# Pairing a minibinder with the edge of an AsnC/Lrp domain

A tyrosine sits near the end of the target chain, between two arginines on a long strand. It offers a binder both a ring to lean on and a hydroxyl to hydrogen-bond with. The target is an AsnC/Lrp ligand binding domain-containing transcription regulator from candidate division MSBL1, and the binder was a 91-residue miniprotein. Nothing was tested at the bench: all structures and effects on binding are model predictions.

Target sequence: MSTETSVRVDKDTYREVGLKEIFEKVAGMEEVKNLATVTGPYDIIAWLEADDIEEITGPLVDKIRAFKGVRQTLTNVVVRSRNYRIS

Starting binder: SNYAVPVPDKNGVISITLRKEQDEDGDWNVNVIVSKAPGVPVAEAEAVFEAVVEVLDEEFEENAEEWKGYSDEEMQEVLEELADLAREILN

The predicted pose of the binder on its target:
Amino acid sequence: MSTETSVRVDKDTYREVGLKEIFEKVAGMEEVKNLATVTGPYDIIAWLEADDIEEITGPLVDKIRAFKGVRQTLTNVVVRSRNYRIS
Amino acid sequence: SNYAVPVPDKNGVISITLRKEQDEDGDWNVNVIVSKAPGVPVAEAEAVFEAVVEVLDEEFEENAEEWKGYSDEEMQEVLEELADLAREILN
């Protein structure tokens, strides 16, 4: 089961340094298989894998929400992807 | 570099993500990822994905090399066009 959790960081709390700290804390989680900053209404996307959605939407997302500065999360199930080689 | 746009639906959000990165061979790739909130019917996300890849298949067949040089703003413009398409599919 592959999911993505988009994380919105509280921009009033800290300068852009707060985003880096949250990114590093999320990167330290074993269940996070990939991680990136993102342009758009969210600041970070984390890709997680687990046996079922309840493990992700429960304890793993709760852990992310508990990091200081995390204002909002959105957890989606990955449905489809396609790769385009451009070079 | 990652670019994402959430598209609201009545049962939650469908998100479109473009990820531009190098693979193990050093080739640049763009990966499009469509995801959905748990309550969104999978058929809706599948329809969005099919519409999005129809546009992107043609785009990469014709203009793939230009994507290496796209700025953050150009990637966002592409995403907003894909979001507009998704909104049409969902309505």
């Amino acid at each position: 089961m592959s999911t993505e959790t988009s994380v919105r960081v509280d921009k009033d709390t800290y300068r852009e340094v707060g985003l880096k700290e949250i990114f590093e804390k999320v990167a330290g989680m074993e269940e996070v298989k990939n991680l990136a900053t993102v342009t758009g209404p969210y600041d970070i996307i984390a890709w997680l894998e687990a046996d079922d959605i309840e493990e992700i939407t429960g304890p793993l997302v709760d852990k992310i929400r508990a990091f200081k500065g995390v204002r909002q999360t959105l957890t989606n199930v990955v449905v489809r992807s396609r790769n385009y080689r451009i070079s | 570099s990652n670019y994402a746009v959430p598209v609201p639906d009545k049962n939650g959000v469908i998100s479109i993500t473009l990820r531009k990165e190098q693979d193990e061979d050093g080739d640049w790739n763009v990966n499009v990822i469509v995801s959905k909130a748990p309550g969104v019917p999978v058929a809706e996300a599948e329809a969005v994905f099919e519409a999005v890849v129809e546009v992107l298949d043609e785009e990469f067949e014709e203009n793939a090399e230009e994507w290496k040089g796209y700025s953050d703003e150009e990637m966002q413009e592409v995403l907003e066009e894909l979001a507009d398409l998704a909104r049409e599919i969902l309505n």

Initially, the binder's third strand paired with the target's backbone from V77 to I86, while its first helix covered that tyrosine, Y84. Its first strand paired with the target's T39. Each design made swaps in the best binder so far, called the reference.

## The long strand pair

The first design combined V30->R, K36->Y and F49->D, and predicted binding was sharply reduced. No reliable pose emerged. The old residues had paired with the target's Y84 and V77 and covered its R80 to R82 stretch. Burying new charges there may have been costly, but no single swap can be blamed.

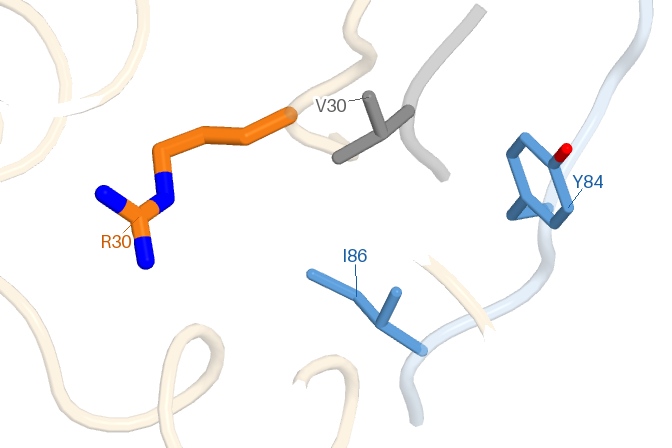
V30->R laid onto the earlier pose, with the old side chain gray, the new one orange and target residues Y84 and I86 blue. Throughout, dashed lines are the polar contacts of just the one model drawn; a bond that most other predictions lack is treated as absent in the text.

With N31->T and D72->S, predicted binding improved, and this became the reference. On the third strand, threonine hydrogen-bonded to the target's N83, which asparagine had only grazed. Threonine also suits strands, which may have helped. Position 72, in the second helix, made no lasting contact either way, though its contribution cannot be excluded.

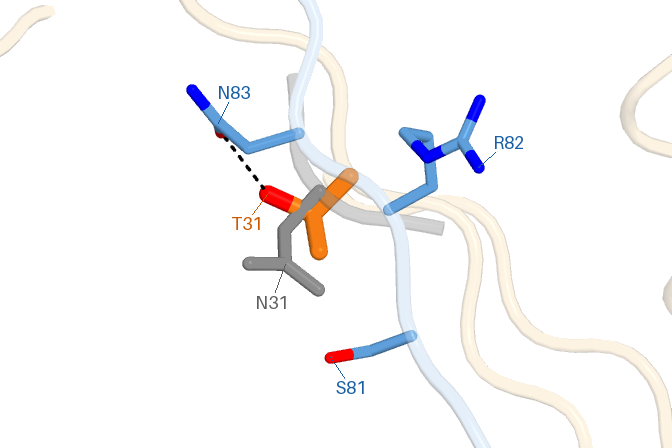
N31->T beside target residues S81, R82 and N83.

F49->N with V53->M, both in the first helix, left predicted binding essentially unchanged, so the reference stayed. Asparagine retained only the target's R80, while methionine spread from R82 across R80 and S81. The longer side chain plausibly covered what the ring had vacated.

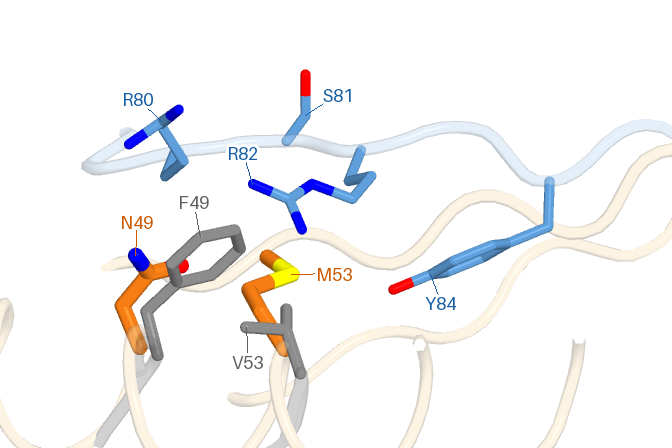
V53->M and F49->N beside target residues R80, S81, R82 and Y84.

## The two ends of the interface

N2->V and V30->L made the modelled interaction stronger, and both were carried forward. V2, on the first strand, added nonpolar contact with the target's A36 alongside V38. L30 kept its backbone bond to the target's Y84 and now nestled against that ring and I86. Better hydrophobic coverage at both ends apparently outweighed the loss of some salt bridges to the target's R85.

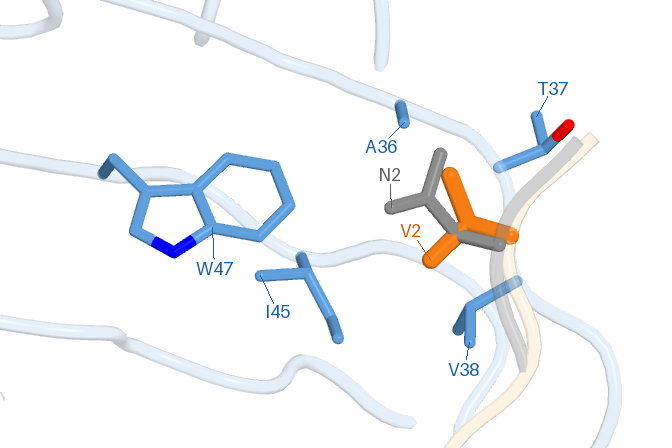
N2->V near target residues A36, V38 and W47.

The combination of A4->S, V32->H and A64->V was predicted to be harmful. Serine preserved the backbone bond to the target's T39, and V64 gained contact with its I86. Histidine still paired with the target's R82 but no longer rested against it, a possible cost.

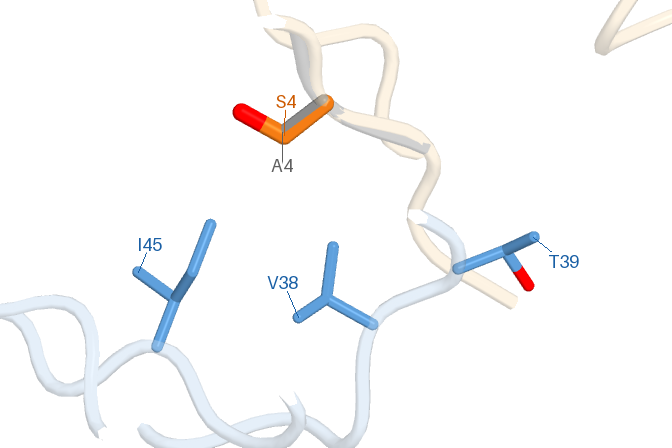
A4->S beside target residues V38, T39 and I45.

A4->S and S35->P greatly weakened the modelled interaction. Binder S35, on the third strand, had hydrogen-bonded to the target's E4 and N76. Proline touched both but lacks a hydroxyl and fits poorly in strands. Binder positions 2 and 4 also lost their backbone bonds to the target's T39.

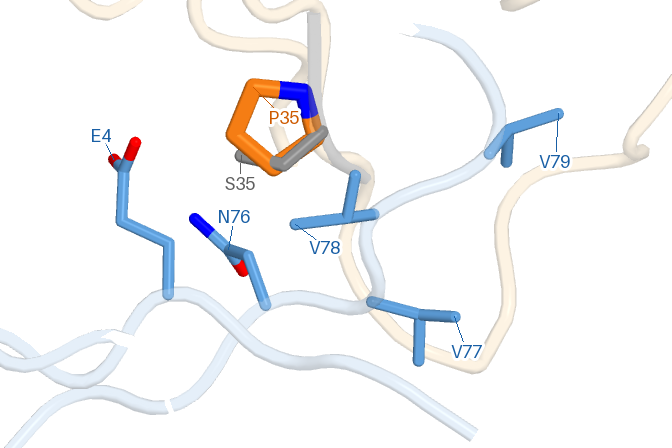
S35->P near target residues E4, N76 and V78.

## Along the third strand

Predicted binding fell with L30->V and S35->A. Valine gave up leucine's side-chain contacts with the target's Y84 and I86. Alanine touched the target's V78 but could not hydrogen-bond to E4 or N76. Either loss could have mattered.

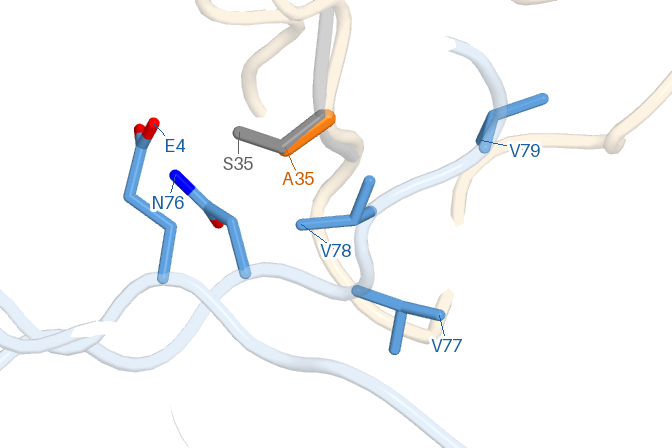
S35->A near target residues E4, N76 and V78.

D27->N together with L30->S also reduced predicted binding. Neutral asparagine lay against the target's R85 without aspartate's salt bridge. Serine kept the backbone pairing and touched the target's I86, but seemed too small and polar to cover the Y84 ring.

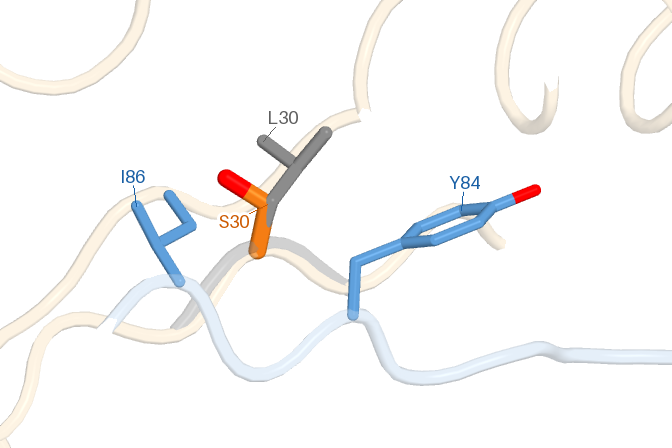
L30->S beside target residues Y84 and I86.

## The face around target W47 and E4

V2->I and R19->Y were predicted to be very harmful. Isoleucine retained the target's A36 but lost V38 and the backbone bond to T39. On the binder's second strand, R19 had lain against the target's W47, a pairing that suits arginine's flat, charged tip. Tyrosine left that ring and merely brushed the target's N34.

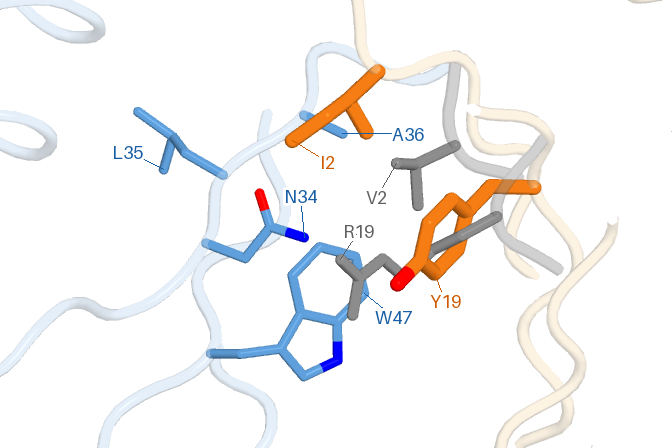
V2->I and R19->Y near target residues N34, A36 and W47, with the old binder laid onto the new pose.

After T17->K and D27->E, the modelled interaction was much weaker. Lysine, on the second strand, replaced a hydrogen bond to the target's E4 with a salt bridge. Glutamate bonded to the target's S87 but lost the R85 salt bridge. Binder A4 also stopped pairing with the target's T39, suggesting that the longer side chains disturbed the fit.

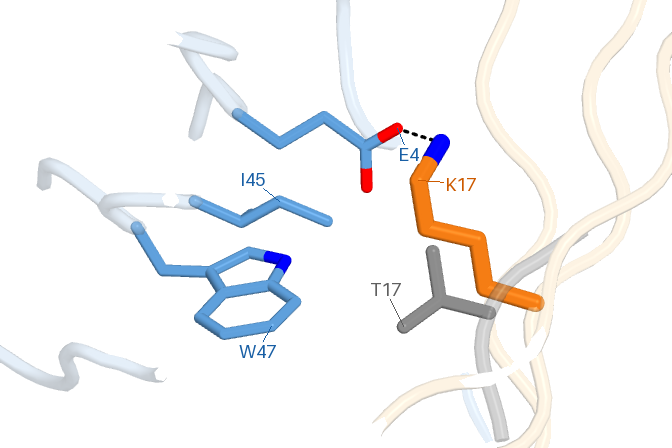
T17->K beside target residues E4, I45 and W47.

## Contacts from target N76 to I86

N29->L, A37->I and A64->V lowered predicted binding. Leucine traded a hydrogen bond to the target's R85 for simple contact. Isoleucine, in the loop after the third strand, lost alanine's backbone bond to the target's N76. V64 again reached the target's I86, evidently without compensating.

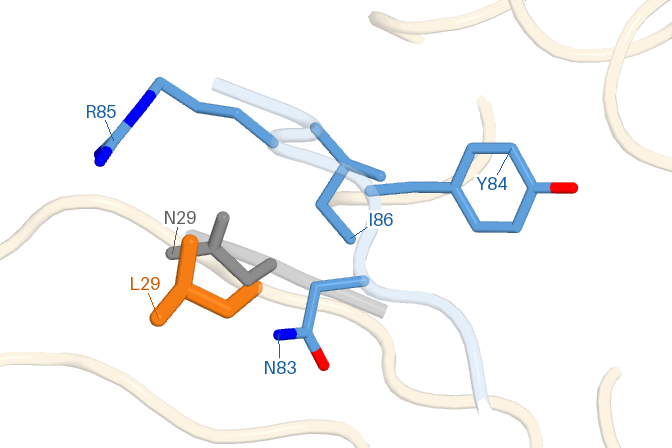
N29->L near target residues N83, Y84, R85 and I86.

The modelled interaction weakened with Y3->A, S35->G and F60->I. Alanine largely withdrew from the target's T39, and glycine lost serine's bonds to E4 and N76. In the first helix, I60 still touched the target's Y84 and I86, so the first two swaps offer the more visible explanation.

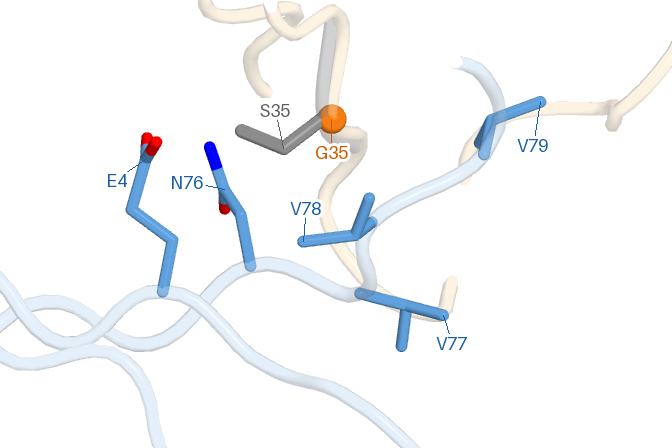
S35->G near target residues E4, N76 and V78.

S15->D plus F49->Y was predicted to be harmful. Tyrosine kept phenylalanine's contacts and added a hydrogen bond to the target's R82. Aspartate, on the second strand, still bonded to the target's N76 but brought a negative charge close to its E4. That repulsion may have outweighed the gain.

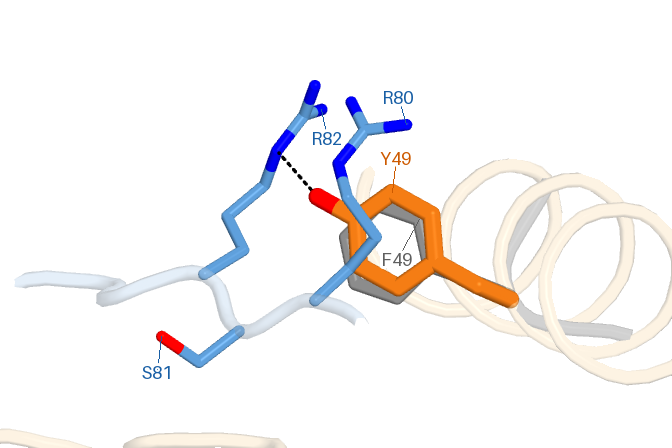
F49->Y beside target residues R80, S81 and R82.

Pairing T31->N with S35->A reduced predicted binding. This time asparagine did hydrogen-bond to the target's N83, so that bond was not unique to threonine. Alanine again lost the bonds to the target's E4 and N76, and the binder's first strand came unpaired from T39.

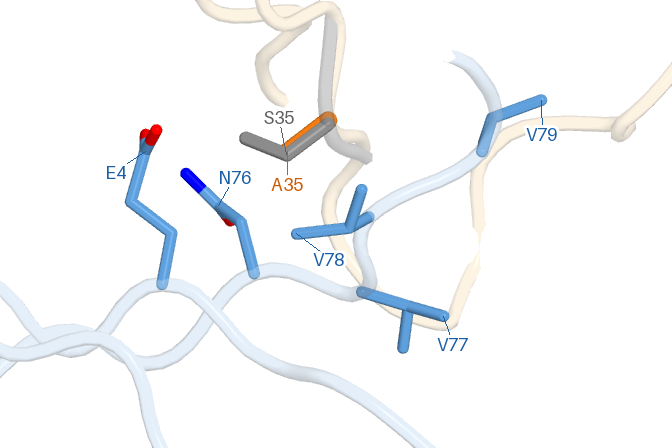
S35->A beside target residues E4, N76 and V78.

## The first strand and its surroundings

V2->N and I33->T gave a weaker modelled interaction. Asparagine lost contact with the target's A36. On the third strand, threonine gained a hydrogen bond to the target's S81 but left W47, as did binder R19. Polar residues seemed a poor match for this hydrophobic patch.

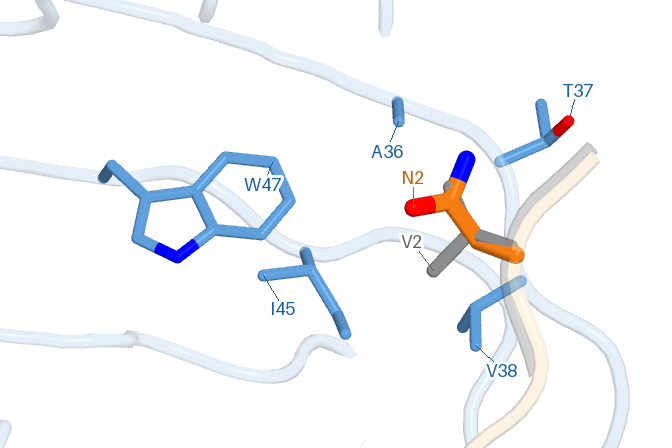
V2->N near target residues A36, V38 and W47.

With S15->H and D27->G, predicted binding dropped. Histidine hydrogen-bonded to the target's E4, whereas serine had bonded to N76. Glycine gave up the salt bridge to the target's R85, a loss shared by every replacement of binder D27.

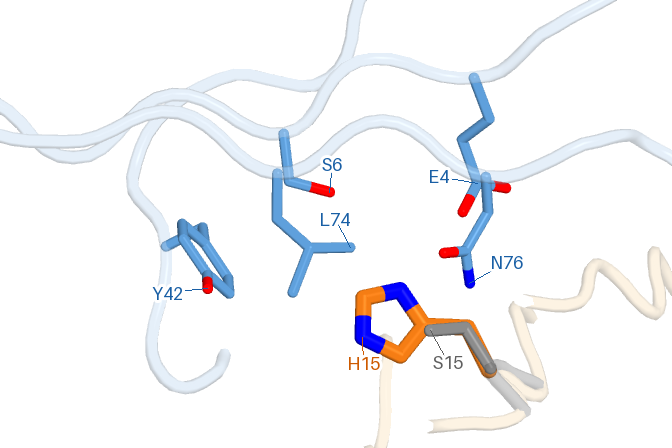
S15->H near target residues E4, L74 and N76.

V2->I with E65->M was predicted to be harmful. Isoleucine kept valine's contacts and reached the target's W47, while binder R19 lost that ring. Methionine, in the first helix, gained contact with the target's S87. Displacing R19 may have hurt, but the contacts give no clear explanation.

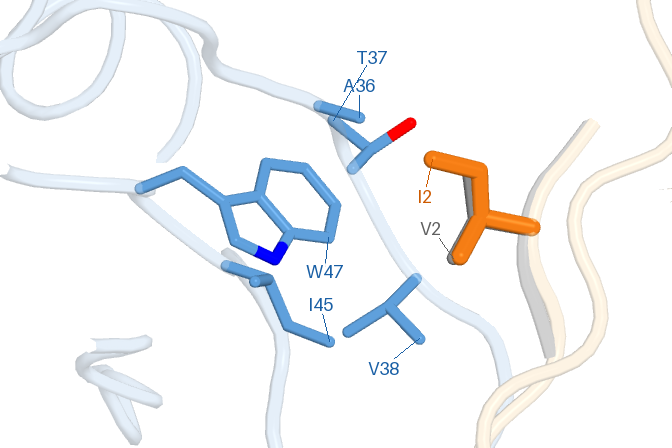
V2->I near target residues A36, V38 and W47.

## Around target P41 and V79

P6->Y, V34->Y and K68->A improved predicted binding, giving a new reference. Binder Y6 kept proline's contact with the target's P41, added Y42 and hydrogen-bonded to the target's S6. Binder Y34 preserved its backbone pairing and laid its ring against the target's R80, while A68, in the first helix, settled against I86. Together these gains apparently outweighed losing the first strand's backbone bonds to the target's T39.

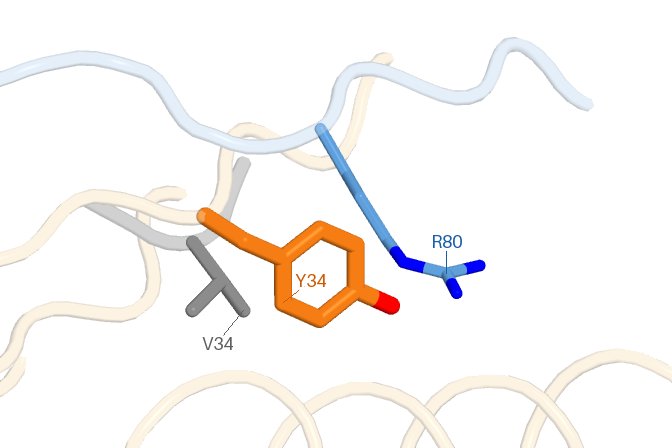
V34->Y beside target residue R80.

K36->L and A64->P made the modelled interaction weaker. Leucine reproduced lysine's contacts with the target's V77 and V79. Proline, which tends to disrupt helices, drew away from the target's I86, and binder S35 lost its bond to N76. Either swap could have contributed.

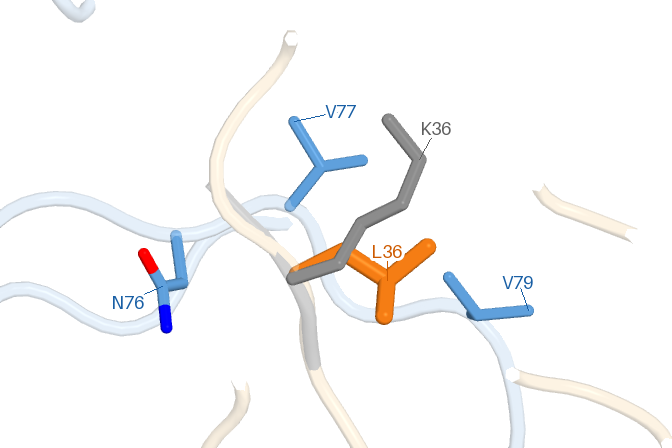
K36->L beside target residues N76, V77 and V79.

## What this target wants

The best design carried N2->V, P6->Y, V30->L, N31->T, V34->Y, K68->A and D72->S. Its predicted binding was far better than the start's, with a confidently modelled interface.

Final binder: SVYAVYVPDKNGVISITLRKEQDEDGDWNLTVIYSKAPGVPVAEAEAVFEAVVEVLDEEFEENAEEWAGYSSEEMQEVLEELADLAREILN

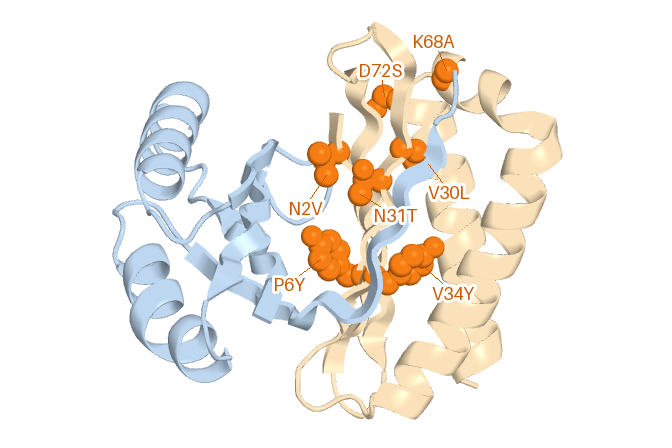
The final complex, with the target pale blue, the binder pale orange and side chains that differ from the start as orange spheres.

The predictions favor a binder strand, here positions 28 to 36, paired with the target's backbone from V77 to S87. Around it, they favor hydrophobic coverage: binder L30, L56, F60 and small alanines over the target's Y84 and I86, I33 and R19 against its W47, and V2 against its A36 and V38. Tyrosines at binder positions 6 and 34 suited the target's P41 loop and R80.

Acidic side chains met the target's arginines, with binder D27 at R85, E46 and E50 at R80, and D57 at R82. Small hydroxyl-bearing residues suited the polar sites, with binder S35 at the target's N76, T17 at E4 and T31 at N83.

The predictions argue against replacing binder S35 or D27, putting a charged or small polar residue at position 30, placing an acid beside the target's E4, or introducing proline into the pairing strand or first helix. Because swaps always came in groups, these preferences remain inferences.